# Nanobody replacements against an SH3 domain-binding glutamic acid-rich-like protein

This site on the SH3 domain-binding glutamic acid-rich-like protein from Neoptera is largely polar. A helix, the loop after it and a nearby strand present amides, carboxylates and an occasional aromatic ring. Water already serves the polar groups well, so a binder must make up for the hydrogen bonds it displaces while fitting the shape of the surface.

Target sequence: MVIRVYISGISGNKEVKKRQQRVLMILESKNIPCEIIDITEPGKESDKEFMQQNSKPRGDQKHPLPPQIFNDEEYCGDYDDFDMANEVSELEIFLKAESRGTSHPIVSKDGSVGVLANA

Starting nanobody: ELQLVESGGGLVQAGGSLTVSCAASGFTVSSVVVGWSRQAPGKERELVAAITVPGDIKYADTVKGRFTISRDNAKNTLYLQMNSLKPEDTAMYYCAKLRYFDRPSAAYWGQGTQVTVSG

Here is the predicted structure of the unmutated complex.
Amino acid sequence: MVIRVYISGISGNKEVKKRQQRVLMILESKNIPCEIIDITEPGKESDKEFMQQNSKPRGDQKHPLPPQIFNDEEYCGDYDDFDMANEVSELEIFLKAESRGTSHPIVSKDGSVGVLANA
Amino acid sequence: ELQLVESGGGLVQAGGSLTVSCAASGFTVSSVVVGWSRQAPGKERELVAAITVPGDIKYADTVKGRFTISRDNAKNTLYLQMNSLKPEDTAMYYCAKLRYFDRPSAAYWGQGTQVTVSG
């Protein structure tokens, strides 16, 4: 299990930069190791394609925007998903990607109602 | 445990239509790159259609305009609607989980469903 955070290291968008920093700071503060993948680095073209093909764009956006979070190659979510999971204290569930959060459907969970899931 | 189970194959007349289905478990079809491949007797397996997480779609030239890939997130099912079928479409059709939709990549696939086009 390797948490991977896809970022854009040379983004001119201040909001993207802030979101990337916040994800990394939260992961560090919780002692959750991760691999940081900067899709703007030379030689990262395949990693950029992987992120773009395997991440879910927010709303009506054409392309997914960094940061994007994966567990190995399984998609976890974007900044908003991460932030929500952190706020409701379900970050470990969010990061496992298999929905191993047997966490409780009666209360907040990774956005699922009802129940029980595994993966 | 990842599973892909294809169904809906059968015998159909040339010019006819058929829809094959792929029920997925162990992952969410909308969260990964998924697609359909086929293998005719004596031929190598070829990618027929693929859809990325954002919804970008690619078809093999031999099926463009005739086949439509889709997914139903509520049922966690991938579909391939095949219209204007030709005898050369006869093959075992496989549902696949892909890393990339537009180049060779590691894949998981099911046991396949036979489509036979007569005439």

All structures here are computed rather than measured, and each change in binding reflects how a structure prediction model rates that variant's interface. Residues are numbered sequentially along each chain, without an antibody numbering scheme.

At the start, all three of the nanobody's binding loops (CDRs) meet the target's helix at Gln53. CDR2 also follows the adjoining loop, and CDR3 reaches target Glu49, Phe50 and Glu73. Each round makes a replacement in the parent, the best design so far, and is judged against it.

## Round 1: V53R

Arginine in place of the binder's Val53, in CDR2, is predicted to weaken binding greatly. The valine lies against target Gln53, Asn54, Ser55 and Lys56, where the helix runs into a loop, and shares a backbone-to-backbone hydrogen bond with Gln53. The variant cannot be placed reliably on the target. A long, charged side chain may be incompatible with such a close approach.

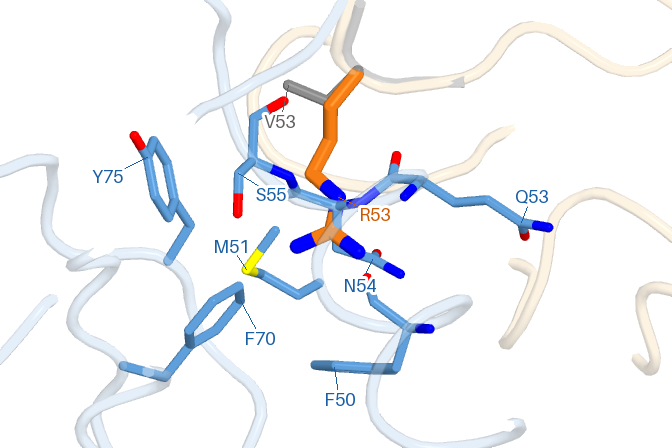
V53R laid onto the parent's pose near target Gln53, Asn54 and Tyr75, with the old side chain gray, the new one orange and target residues blue. Dashes in these pictures mark polar contacts in a single prediction; the description keeps to bonds found in a majority of the models.

## Round 2: V53T

With threonine at the same position, computed binding goes down sharply. No dependable pose shows what becomes of valine's contacts with target Gln53 through Lys56. Threonine has nearly the same shape but exchanges a methyl for a hydroxyl, which suggests that nonpolar character matters here.

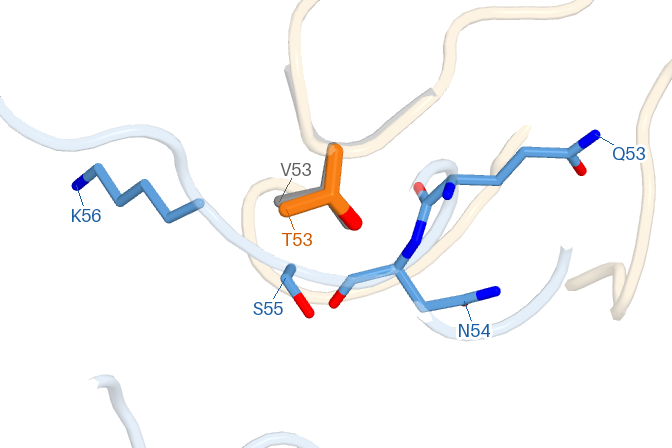
V53T superimposed on the parent's pose, beside target Gln53, Asn54, Ser55 and Lys56.

## Round 3: V53L

The V53L variant is expected to be a much weaker binder. Its placement is uncertain, whereas valine rests against the end of the target's helix. Leucine is nonpolar too, but longer and branched farther from the backbone, so size and shape probably count as well.

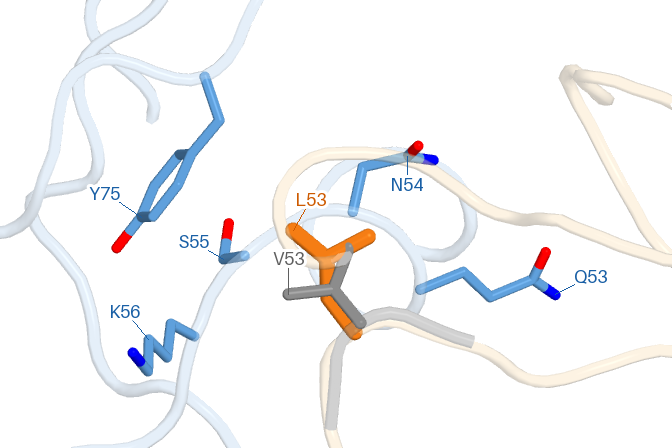
V53L overlaid on the parent's pose, with target Gln53 through Lys56 and Tyr75.

## Round 4: V53D

Aspartate at binder position 53 is predicted to be severely damaging. The model finds no convincing arrangement for the complex. In valine's place against target Asn54 and Ser55, a carboxylate would plausibly lose water without enough compensation, even with target Lys56 nearby.

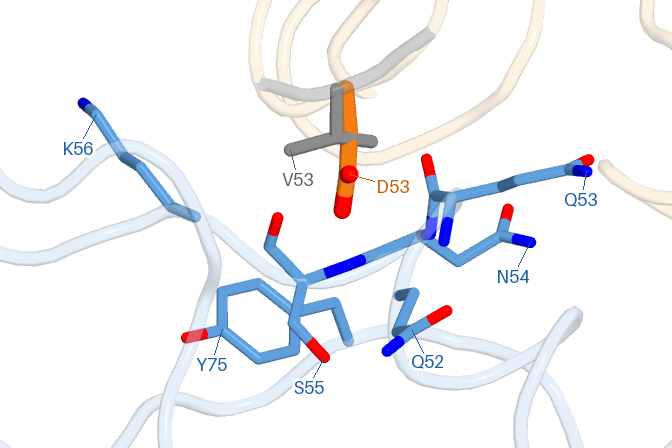
V53D placed on the parent's pose among target Gln52 through Lys56 and Tyr75.

## Round 5: V53K

The nanobody carrying V53K is predicted to bind far worse. Its contacts cannot be assigned with confidence. Lysine has a hydrocarbon stem, but its flexibility and charged tip probably make it a poor substitute for compact valine along the target's loop.

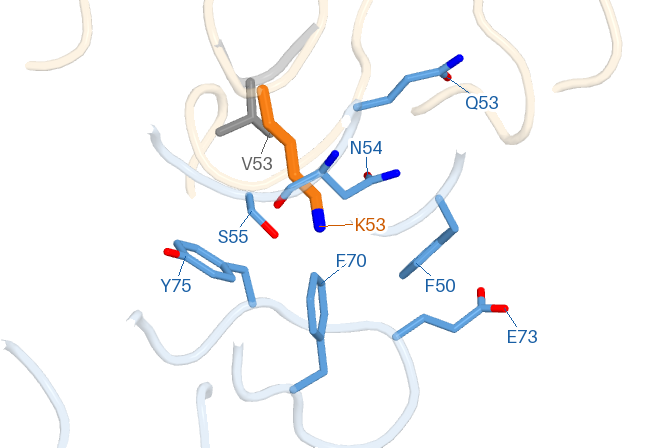
V53K laid onto the parent's pose near target Phe50, Asn54, Glu73 and Tyr75.

## Round 6: V53Y

Computed binding falls steeply when tyrosine replaces the binder's Val53. No trustworthy pose emerges, and the ring may be too bulky to preserve the backbone pairing with target Gln53. Valine stays, apparently because it is both small and nonpolar.

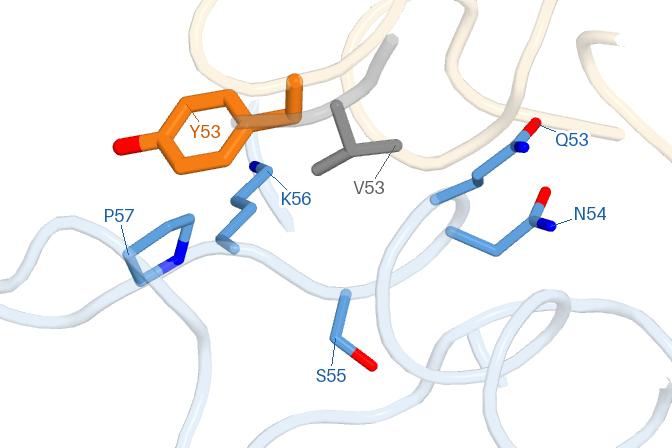
V53Y beside the target stretch from Gln53 to Pro57.

## Round 7: V33Q

In CDR1, V33Q is predicted to be tolerated, with binding about level with the parent's. The binder's Val33 touches target Gln53, whereas glutamine hydrogen-bonds to it and leans on target Asn54.

The pose shifts, bringing binder Thr28 and Ser31 into hydrogen bonds with the target strand at Glu74 and Tyr75, while binder Thr52 and Val53 lose their packing against Gln53. Gains and losses seem to cancel, and the replacement is not carried forward.

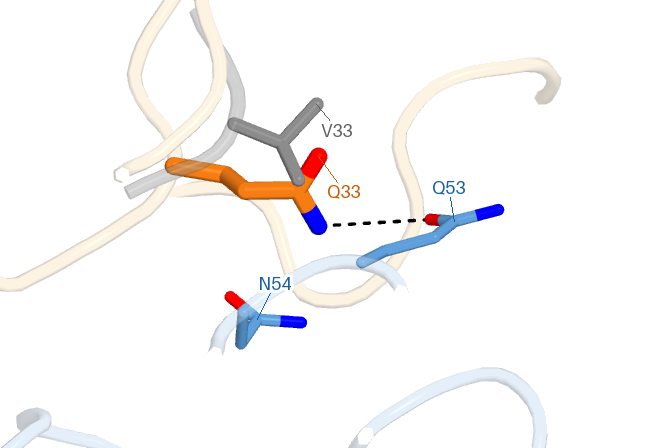
V33Q with target Gln53 and Asn54.

## Round 8: V33H

Histidine at binder position 33 is predicted to weaken binding substantially. No reliable structure shows what succeeds valine's contact with target Gln53. Since glutamine is tolerated, polarity alone is an unlikely cause, and the rigid ring may be harder to accommodate than a flexible amide.

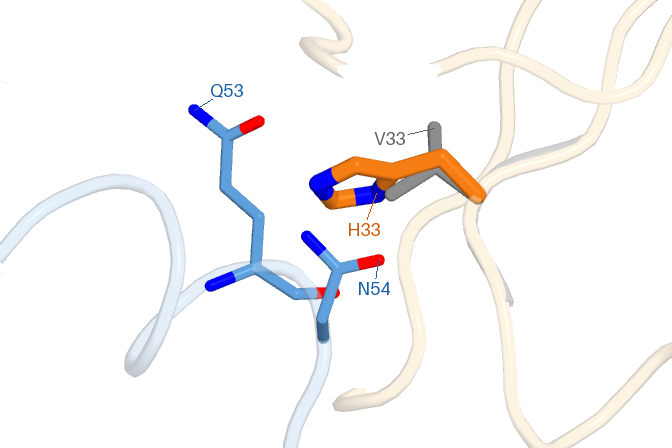
V33H superimposed on the parent's pose, next to target Gln53 and Asn54.

## Round 9: P54Y

Replacing Pro54 of CDR2 with tyrosine leaves computed binding essentially unchanged. Proline rests against target Gln53 and Pro57, while tyrosine lies along target Lys56 and Pro57, whose hydrocarbon portions can suit a ring.

The nanobody moves, and CDR1 gains contacts with target Glu74 and Tyr75. In exchange, target Gln53 loses its packing with binder Val33 and Thr52 and its backbone bond with binder Val53. This looks like another even trade, and the parent keeps proline.

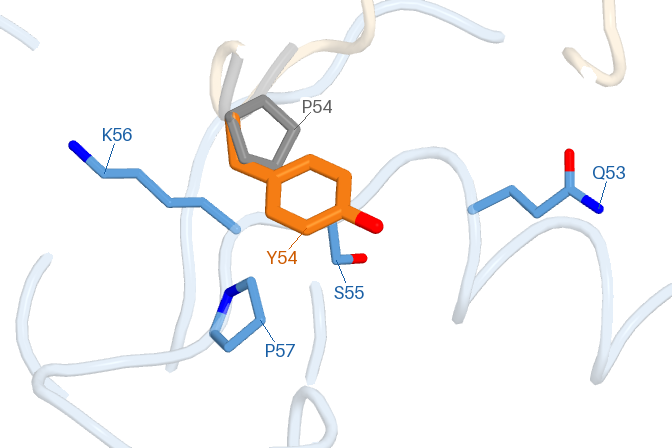
P54Y near target Gln53, Lys56 and Pro57, with the old binder laid onto the new pose.

## Round 10: S31N

The CDR1 replacement S31N is predicted to strengthen binding. The binder's serine only grazes target Asn54 and Tyr75. Asparagine settles against target Glu74 and Tyr75, and its backbone hydrogen-bonds to that of Tyr75.

As the pose adjusts, the backbone of binder Thr28 bonds to Glu74, binder Val32 meets the same glutamate, and binder Tyr100 reaches target Gln53. Binder Val53 gives up its packing against Gln53 but keeps the backbone bond. The likely benefit is that the nanobody engages the strand at little cost on the helix. This variant becomes the parent.

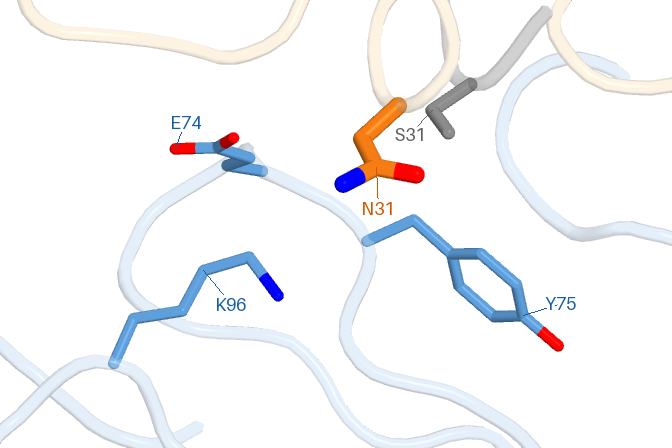
S31N with target Glu74, Tyr75 and Lys96.

## Round 11: Y100S

With Y100S in CDR3, the nanobody is expected to be a far weaker binder than its new parent. The binder's Tyr100 spreads over target Glu49, Phe50 and Gln53 and hydrogen-bonds to the backbone of target Ser46. The serine variant has no credible placement, probably because so short a side chain can neither cover that helix face nor reach the same partner.

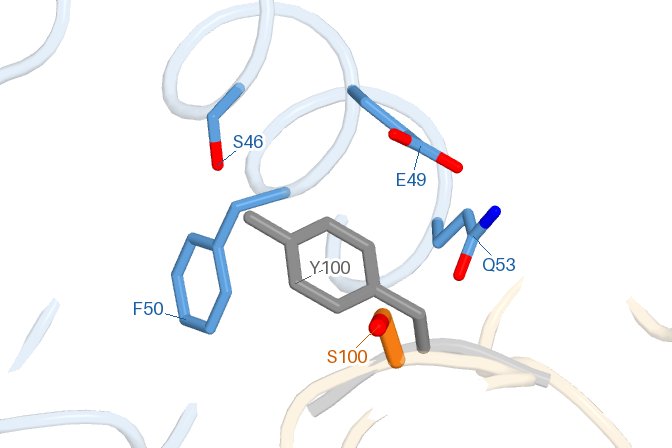
Y100S alongside target Ser46, Glu49, Phe50 and Gln53.

## Round 12: R99Y

At the neighbouring CDR3 position, R99Y is predicted to be very damaging. The binder's Arg99 lies against target Phe50, forms a salt bridge with target Glu73 and bonds through its backbone to target Asn54. The tyrosine complex is too uncertain to interpret, but a rigid, neutral ring cannot supply the charge pairing, which may explain the loss.

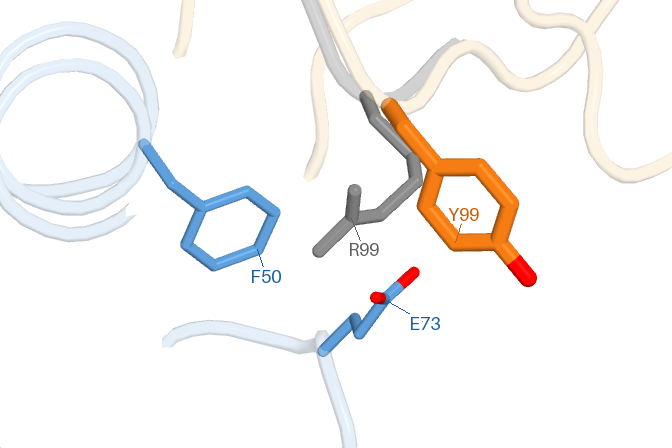
R99Y overlaid on the parent's pose, with target Phe50 and Glu73.

## Round 13: P54V

Computed binding goes down a long way with valine at CDR2 position 54. Proline touches target Gln53 and Pro57, while valine's contacts remain unresolved. Tyrosine is tolerated in the earlier parent, so proline is not always required. Valine may give up proline's backbone restraint without offering tyrosine's broad contact surface.

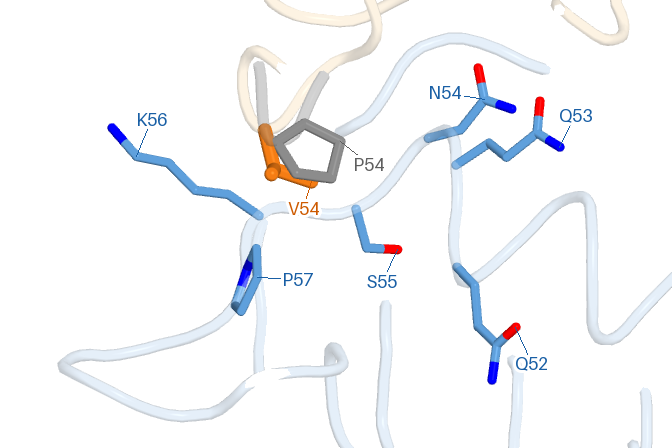
P54V placed on the parent's pose beside target Gln52 through Pro57.

## Round 14: F101Q

Glutamine in place of Phe101, in CDR3, is predicted to be advantageous. The binder's phenylalanine presses against target Gln53 and hydrogen-bonds to it through the backbone. Glutamine keeps only the backbone bond, and the pose shifts. The contacts do not explain the gain, though removing the ring may let the loop settle better. F101Q joins S31N in the parent.

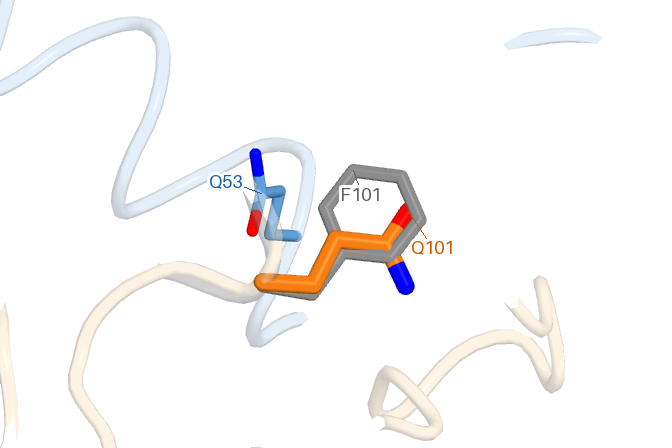
F101Q at target Gln53, with the old binder laid onto the new pose.

## Round 15: Q101I

Changing that glutamine to isoleucine gives a nanobody predicted to bind better. Both residues make the same backbone hydrogen bond to target Gln53, and the pose moves again, so direct contacts offer no clear reason. Isoleucine branches close to the backbone and might favor a useful CDR3 conformation. The parent now carries S31N/F101I relative to the start.

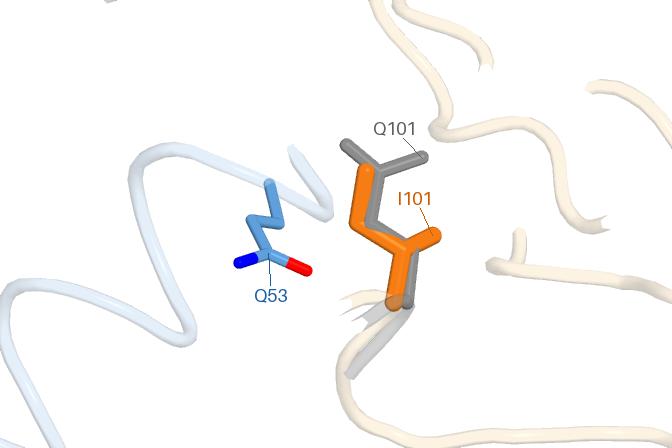
Q101I at target Gln53, with the old binder superimposed on the new pose.

## Round 16: V33N

Back in CDR1, V33N is predicted to weaken binding. In this parent, Val33 sits against target Gln53 and its backbone bonds to target Asn54. Asparagine hydrogen-bonds to both, but valine's packing disappears, as does a contact between binder Pro54 and target Ser55.

The polar bonds may not repay the lost packing. The longer glutamine, tolerated in an earlier parent, does retain some packing on the helix. Valine remains.

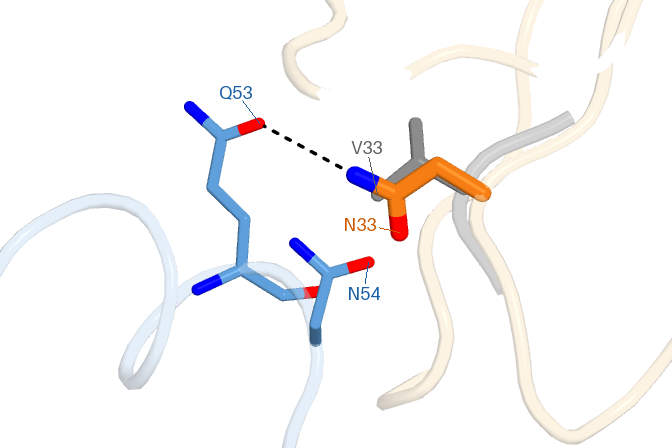
V33N next to target Gln53 and Asn54.

## Round 17: R99H

The CDR3 variant R99H is predicted to bind much worse. Histidine preserves the backbone bond to target Asn54 and both touches and hydrogen-bonds to target Glu73, but it lacks arginine's salt bridge and contact with target Phe50.

In the shifted pose, binder Ile101 gains contact with target Gln53, while binder Thr28 and Asn31 lose their hydrogen bonds to the strand and Asn31 no longer rests on target Glu74. Together with R99Y, this suggests that the position needs arginine's reach and charge.

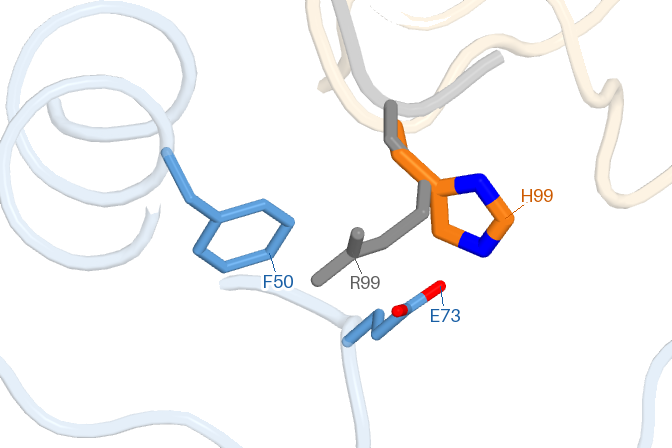
R99H with target Phe50 and Glu73.

## Round 18: T28R

Arginine at CDR1 position 28 is predicted to be tolerated, with no clear change in binding. Like threonine, it bonds to target Glu74 through its backbone, which may be why the side chain matters little. Binder Asn31 gains a hydrogen bond to Glu74 without evident benefit, and the parent is retained.

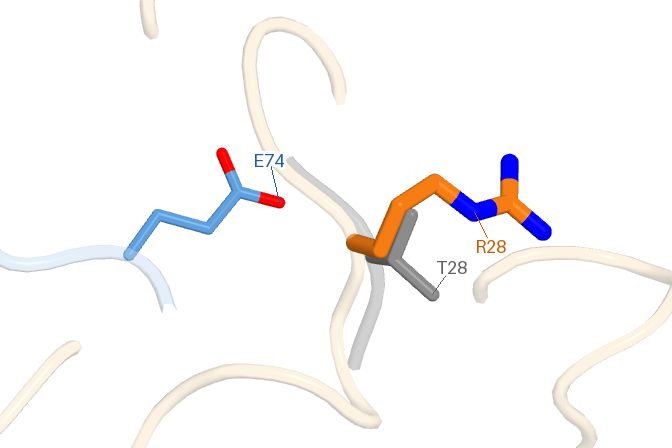
T28R beside target Glu74.

## S31N/F101I and what the target wants

The best design overall carries S31N/F101I and is expected to be a much stronger binder than the starting nanobody. Its interface is predicted with confidence. Beyond the central site, binder Glu1 touches target His104 and Pro105, binder Tyr108 meets target Ile106 and Val113, and binder Trp109 lies against target Gly114. No round tests these outer positions.

Final sequence: ELQLVESGGGLVQAGGSLTVSCAASGFTVSNVVVGWSRQAPGKERELVAAITVPGDIKYADTVKGRFTISRDNAKNTLYLQMNSLKPEDTAMYYCAKLRYIDRPSAAYWGQGTQVTVSG

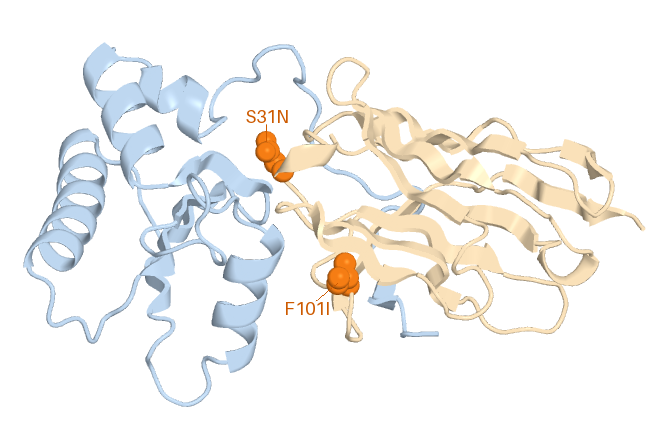
The final complex, with the target pale blue, the binder pale orange and the side chains that differ from the start, Asn31 and Ile101, as orange spheres.

The predictions favor a binder that holds the target's helix around Gln53 while also pairing with the strand at Glu74 and Tyr75. On the binder, that means small, nonpolar Val53 at the helix end, aromatic Tyr100 across the helix face, and long, positive Arg99 spanning target Phe50 and Glu73. Asparagine is preferred to serine at binder position 31, against the strand. At position 101, which bonds through its backbone, isoleucine ranks above glutamine and glutamine above phenylalanine.

The predictions disfavor larger or more polar residues at binder position 53, tyrosine or histidine at 99, serine at 100, valine at 54, and histidine or asparagine at 33. Arg28, Gln33 and Tyr54 are each tolerated in the binder tested, without a computed gain. Polar as this site is, added hydrogen bonds alone do not ensure better predicted binding, and they are best sought where the existing packing can be preserved.